The binder covered a largely nonpolar helical face, together with the neighboring loops and strand, of a BON domain-containing protein from the Sinorhizobium/Ensifer group. All structures and binding outcomes described here were computed, and none was measured.

Target sequence: MFGLTFASHTTSQRYDIVGVMAVTTAIAYCENLTEIDISVTHERGVIYLDGVVPSITAWEEAQKVANEVTGSPIRNRLRVAS

Starting binder, a nanobody (VHH): QVQLQESGGGTVQPGGSLKLSCSAAPESDLYGLIMGWFRQAPGQEREFVAGITLRKGRTYYADSVKGRFTISRDNAMNAVYLQMNSVKAEDTAVYYCAALFSRNPKSVANFEVYWGQGTQVTVSS

In silico complex, binder last:
Amino acid sequence: MFGLTFASHTTSQRYDIVGVMAVTTAIAYCENLTEIDISVTHERGVIYLDGVVPSITAWEEAQKVANEVTGSPIRNRLRVAS
Amino acid sequence: QVQLQESGGGTVQPGGSLKLSCSAAPESDLYGLIMGWFRQAPGQEREFVAGITLRKGRTYYADSVKGRFTISRDNAMNAVYLQMNSVKAEDTAVYYCAALFSRNPKSVANFEVYWGQGTQVTVSS
């Protein structure tokens, strides 16, 4: 069972601390995204995804795996190259 | 459980170099996903510096350190290194090793987070 619970003094601070590394890892190990250069950054508690993906399916998968590993808001700025 | 041991911090002049080390002693049922470095200067949030995936060795850097810092690994020794070159005053911070390990090698979503104790880097003229 997936249970992404962070023990928290301040919940958003805890997510922000590991969020970039957690999302980077989720994307790096996602088979559908392995050849895609996706930039993961953090600013003011928000995680940003930037880059170019080959399809809307890849866009959606990046969003999905990022959401699975962090409670931080995700701003998905990936562009779809058709 | 994973124990992380950091070393290599200290005082360095602007433009100089310093190498940080972090070694991991994982239990046998833990699979390493990524190791890397965060830093925190006084009055600022802890920020990501660099990371390296343990399966494929893919590296990631914050924009502020690209071209100056290099992360590398030694899987035989369960260690990662941060080579800091061309250091600037803004690199002054406590540097923390961080690692994500999983008990299920098929799922990266069930990771456990491990932190080192931190090592001080001071860039001083």

Residues are numbered sequentially along each chain, without an antibody scheme. At the start, binder framework residues F38, R46, F48 and W115 lay over target I17, V18, V20 and M21, while the CDR loops followed the helix to target Y29. Each trial was built on, and compared with, the best design so far, called the incumbent.

Trial 1 made Y60V and P105S, and predicted association seemed to improve. In CDR2, Y60 had contacted target T24; valine kept that contact and added target V40, although binder R58 lost its salt bridge to target D37. CDR3 position 105 had no lasting contact before or after. A compact nonpolar residue may fit better at 60, but neither change was tested alone. Both were carried forward.

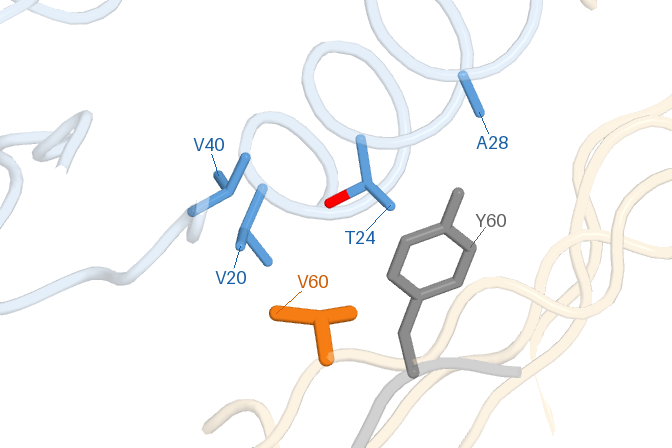
Y60V near target V20, T24, A28 and V40, with the old side chain gray, the new one orange and target residues blue. These views use one predicted model apiece and draw its polar contacts as dashes; the text follows the consensus of the predictions, so the two can differ.

For the binder carrying R58K, in trial 2, predicted association was on par with the incumbent. Lysine retained this CDR2 position's contact with target A28, adding a salt bridge to target D37 and a hydrogen bond to the target I38 backbone. Such bonds may only repay the cost of displacing water. R58 stayed.

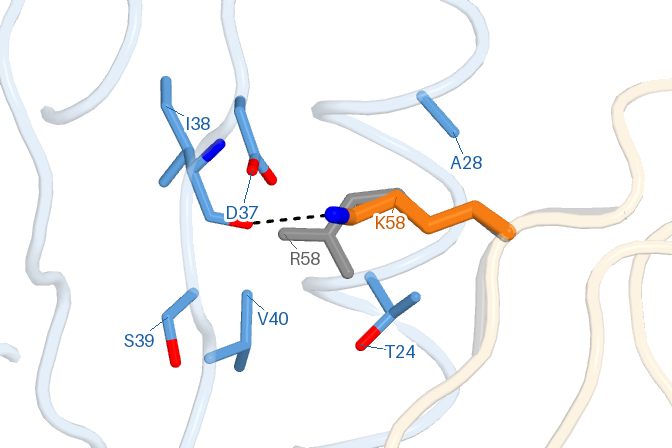
R58K near target A28, D37 and I38.

Trial 3, V60H, probably made a far worse binder, according to the prediction. Histidine still touched target T24 and V40 and hydrogen-bonded to the V40 backbone, but the binder shifted, separating its R58 from target A28 and its L100 from target V18. The larger, polar ring apparently fitted this site poorly, and valine was kept.

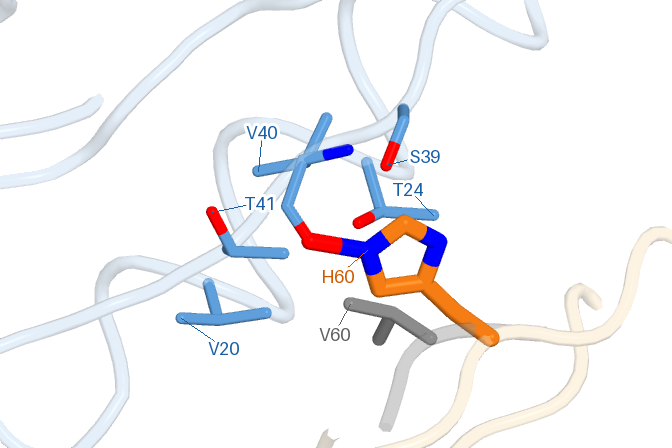
V60H near target V20, T24 and V40.

Trial 4 made R55L, and the computed consequence for complex formation was a loss. In CDR2, R55 had rested against target Y29 and bonded to it through the binder backbone. Leucine kept the contact without the hydrogen bond, and the binder moved, taking its T53 and K56 off Y29. Arginine, which may have helped position the loop, was retained.

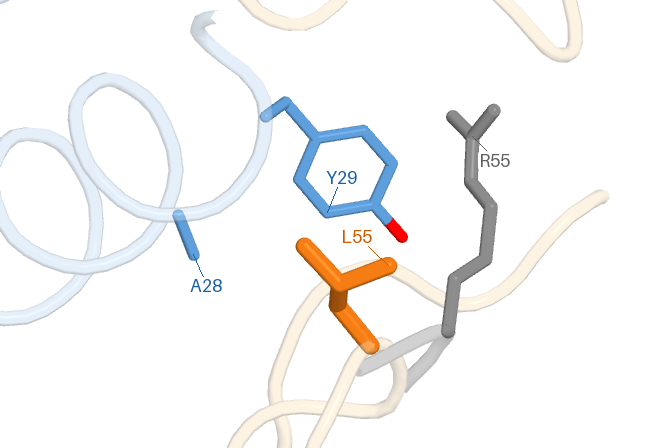
R55L beside target A28 and Y29.

With L33Y in trial 5, predicted binding went down sharply. Binder L33, in CDR1, had lain against target T25 and Y29, with a backbone hydrogen bond to the latter. The variant could not be placed reliably on the target, so crowding by the larger ring remains a conjecture. The change was discarded.

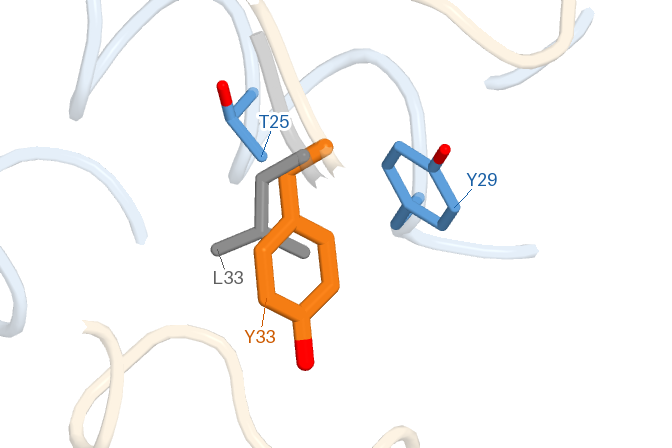
L33Y beside target T25 and Y29.

With F111Y in trial 6, modelled association seemed to improve. In CDR3, F111 had contacted target V18 and A22. Tyrosine gave up V18, stayed against A22 and formed a hydrogen bond to the target V69 backbone. Its hydroxyl plausibly supplied a polar anchor while preserving the aromatic ring. This variant became the incumbent.

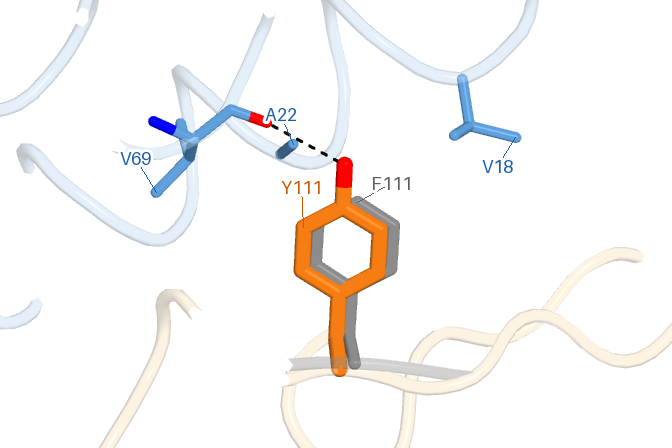
F111Y near target V18, A22 and V69.

For the binder carrying T53V, in trial 7, predicted association was favored over the incumbent. In CDR2, T53 had touched target T24 and Y29, and valine added A28. Binder K56, R58 and V60 also gained contacts along the helix, although binder L33 and R55 lost their backbone hydrogen bonds to target Y29. Replacing a hydroxyl with a methyl probably suited this nonpolar patch, and the change was carried forward.

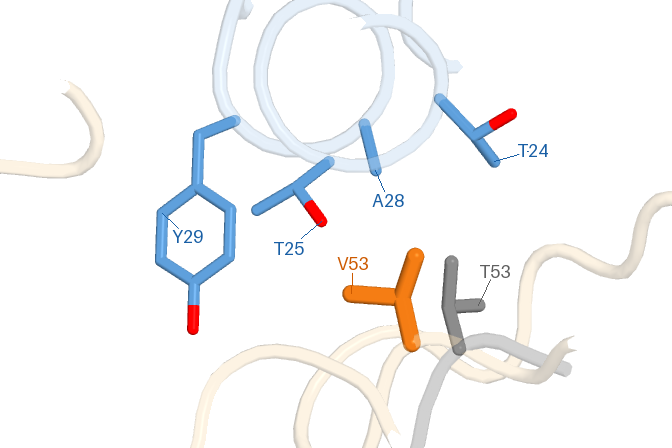
T53V near target T24, T25, A28 and Y29.

Trial 8, I34V, was probably neutral for computed binding. The shorter CDR1 side chain held on to target M21 but no longer reached T24. Binder V53 gained target T25 as binder L33 lost it, and binder L100 lost target M21. The extra carbon of isoleucine appeared dispensable, but the incumbent stood.

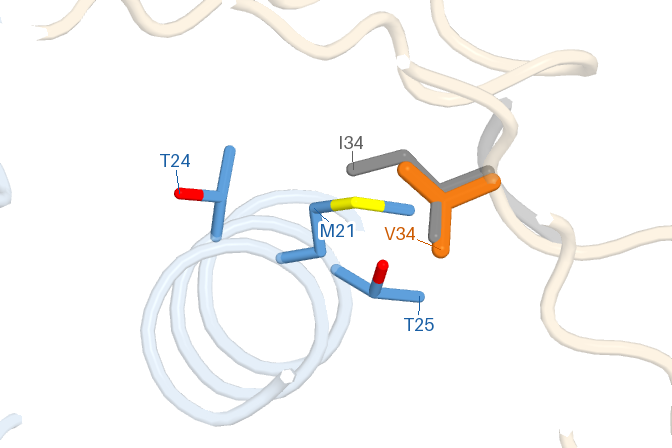
I34V near target M21, T24 and T25.

Trial 9 combined L33Y and Y111H, and the predicted consequence for complex formation was a large loss. Binder Y33 kept target T25 and added Y29, whereas H111 only grazed target V18, A22 and V69 and lacked the hydrogen bond to V69. Because L33Y had already fared badly alone, the share owed to histidine could not be determined. Neither change was kept.

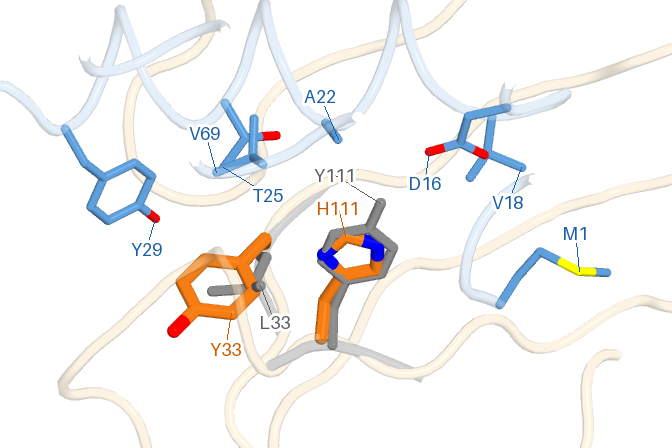
Y111H and L33Y with target V18, A22, T25, Y29 and V69.

With L100K in trial 10, expected binding fell steeply. In CDR3, L100 had sat against target V18, M21 and A22. No dependable model of the variant complex emerged, but burying a charge among these nonpolar side chains would probably be costly. Leucine remained.

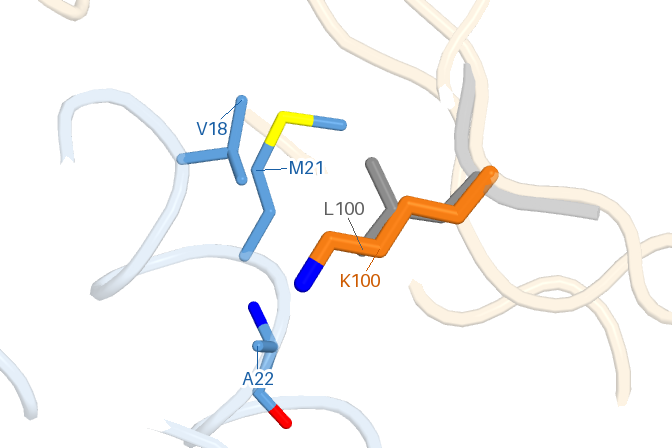
L100K, with the variant laid onto the earlier design's pose, near target V18, M21 and A22.

With V108T and Y111A in trial 11, predicted association seemed to deteriorate greatly. In CDR3, V108 had touched target T25, A26 and Y29; in a shifted complex, threonine touched target L4 and T25. Alanine at 111 exchanged target A22 and V69 for a hydrogen bond between its backbone and that of target T5. Either change could have loosened the loop's hold on the helix, and both were dropped.

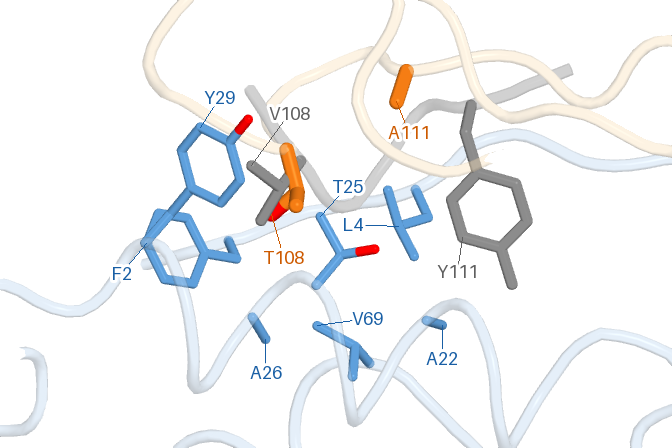
V108T and Y111A with target L4, A22, T25, A26, Y29 and V69.

For the binder carrying Y111M, in trial 12, modelled association was disfavored relative to the incumbent. Methionine kept target A22, reached target Y15 and T25, and bonded to Y15 through its backbone. However, the bond to target V69 disappeared, and binder F38 and R46 parted from target I17. The flexible side chain seemingly could not replace the anchored ring, so Y111 stayed.

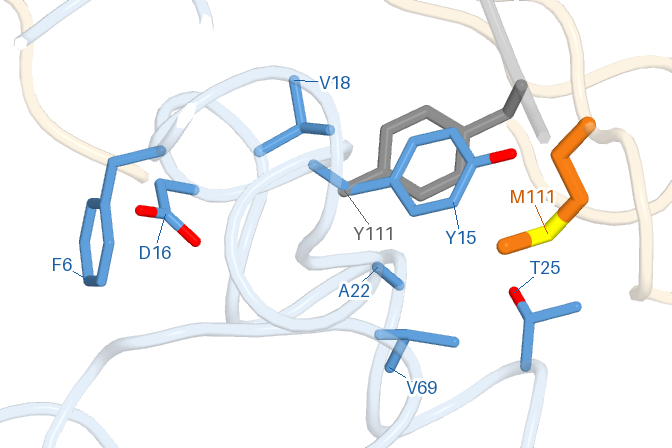
Y111M near target Y15, A22, T25 and V69.

Trial 13, A98I, was probably a neutral change for predicted binding. Both residues, at the base of CDR3, contacted target M21. With isoleucine, binder F38 lost target V18 and M21, and binder L33 lost target T25, suggesting that the added bulk merely displaced other contacts. It was not adopted.

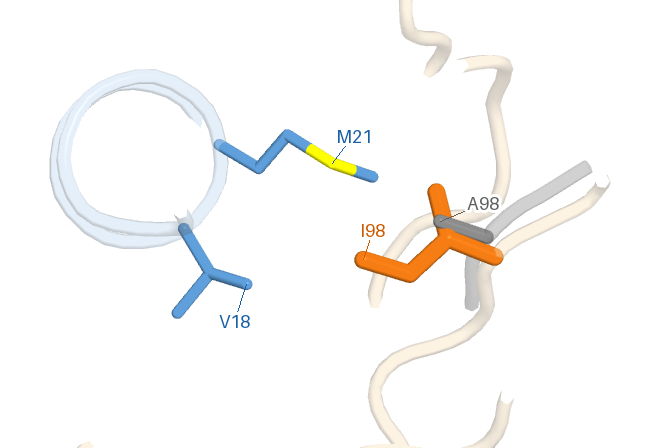
A98I beside target V18 and M21.

Trial 14 made R58F, with a large loss in computed complex formation. In the incumbent, binder R58 lay along target T24 and A28 and hydrogen-bonded to the backbone of target L33, T34 and I36. Phenylalanine, whose ring cannot make those bonds, kept only T24; the binder shifted and its V60 left target V40. Given the earlier tolerance of lysine, this site probably suits a long, positively charged donor. Arginine was retained.

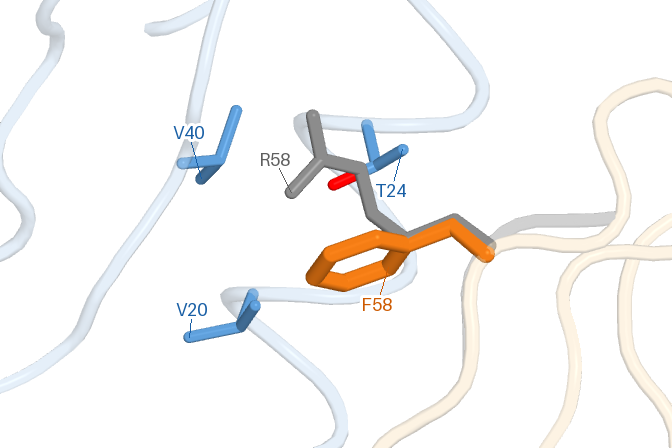
R58F, with the old binder laid onto the new pose, near target V20, T24 and V40.

With I34E in trial 15, predicted binding stayed put. Glutamate preserved the contact with target M21 and traded T24 for a hydrogen bond to target T25, while binder Y31 and L33 gained target Y29. Its carbon stem and polar tip may together have compensated for isoleucine. The incumbent was unchanged.

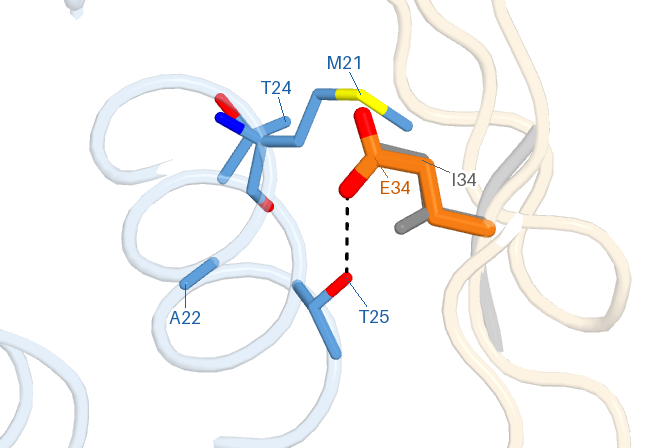
I34E near target M21, A22, T24 and T25.

With G36D in trial 16, computed association seemed to deteriorate severely. Binder G36, at the end of CDR1, had only brushed target M21, and the variant's position on the target was too uncertain to interpret. There may have been no room for a side chain, especially a charged one, or the nanobody's own fold may have suffered. Glycine was kept.

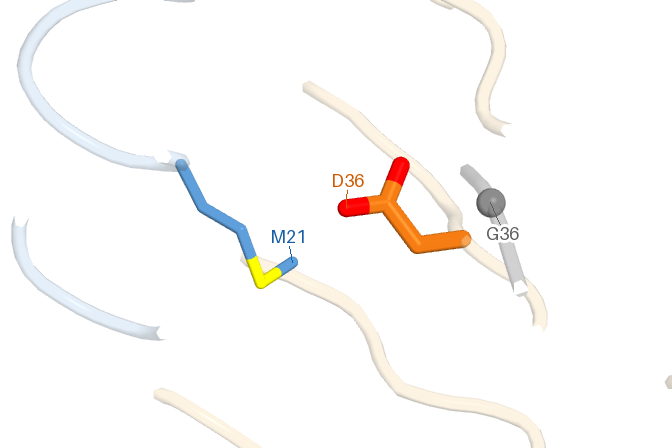
G36D beside target M21.

For the binder carrying I34V and V60T, in trial 17, predicted association was less favorable than for the incumbent. Binder V34 again kept target M21 and lost T24. Threonine at 60 stayed against target T24 but exchanged nonpolar contacts with target V20 and V40 for a hydrogen bond to the V40 backbone. Since I34V alone had been neutral, V60T was the likelier cause. Neither was carried forward.

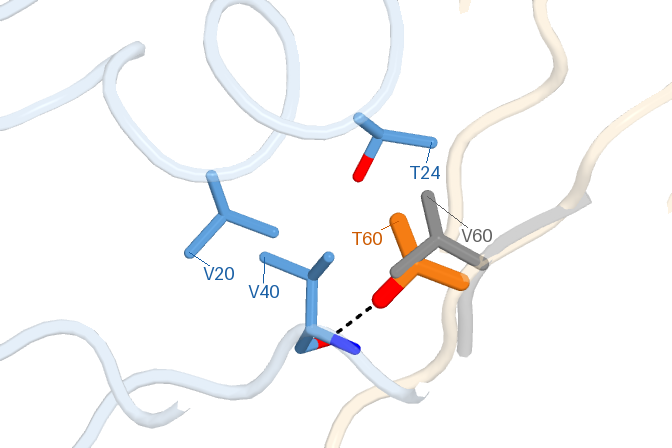
V60T near target V20, T24 and V40.

The best design overall was the incumbent from trial 7, carrying T53V, Y60V, P105S and F111Y. It was predicted to bind far better than the starting nanobody, and its interface was modelled with confidence.

Final sequence: QVQLQESGGGTVQPGGSLKLSCSAAPESDLYGLIMGWFRQAPGQEREFVAGIVLRKGRTVYADSVKGRFTISRDNAMNAVYLQMNSVKAEDTAVYYCAALFSRNSKSVANYEVYWGQGTQVTVSS

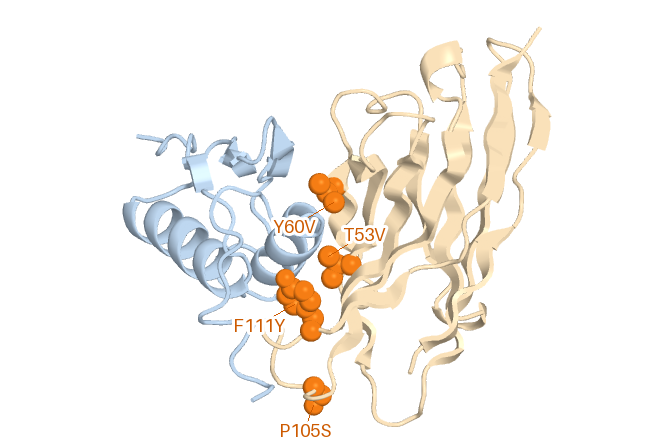
The whole final complex, with the target pale blue, the binder pale orange and the side chains that differ from the start as orange spheres.

Taken together, the predictions favored nonpolar coverage of the target helix, with hydrogen bonds at its margins. Binder L100 covered target V18, M21 and A22, alongside framework contacts that were never varied, while binder L33 and V108 met the helix around target T25. Compact nonpolar valines suited binder position 53, against target T24, A28 and Y29, and position 60, against target V20, T24 and V40. At the margins, the favored binder residues were tyrosine at 111, reaching the target V69 backbone, and arginine or lysine at 58, with arginine also preferred to leucine at 55. Binder positions 34 and 98 tolerated the single changes tried, without benefit.

The predictions argued against lysine at binder position 100 or aspartate at 36, both beside target M21, and against tyrosine at 33, phenylalanine at 58 and loss of the tyrosine at 111. They also disfavored polar residues at 60, where an added hydrogen bond did not appear to make up for a poorer nonpolar fit.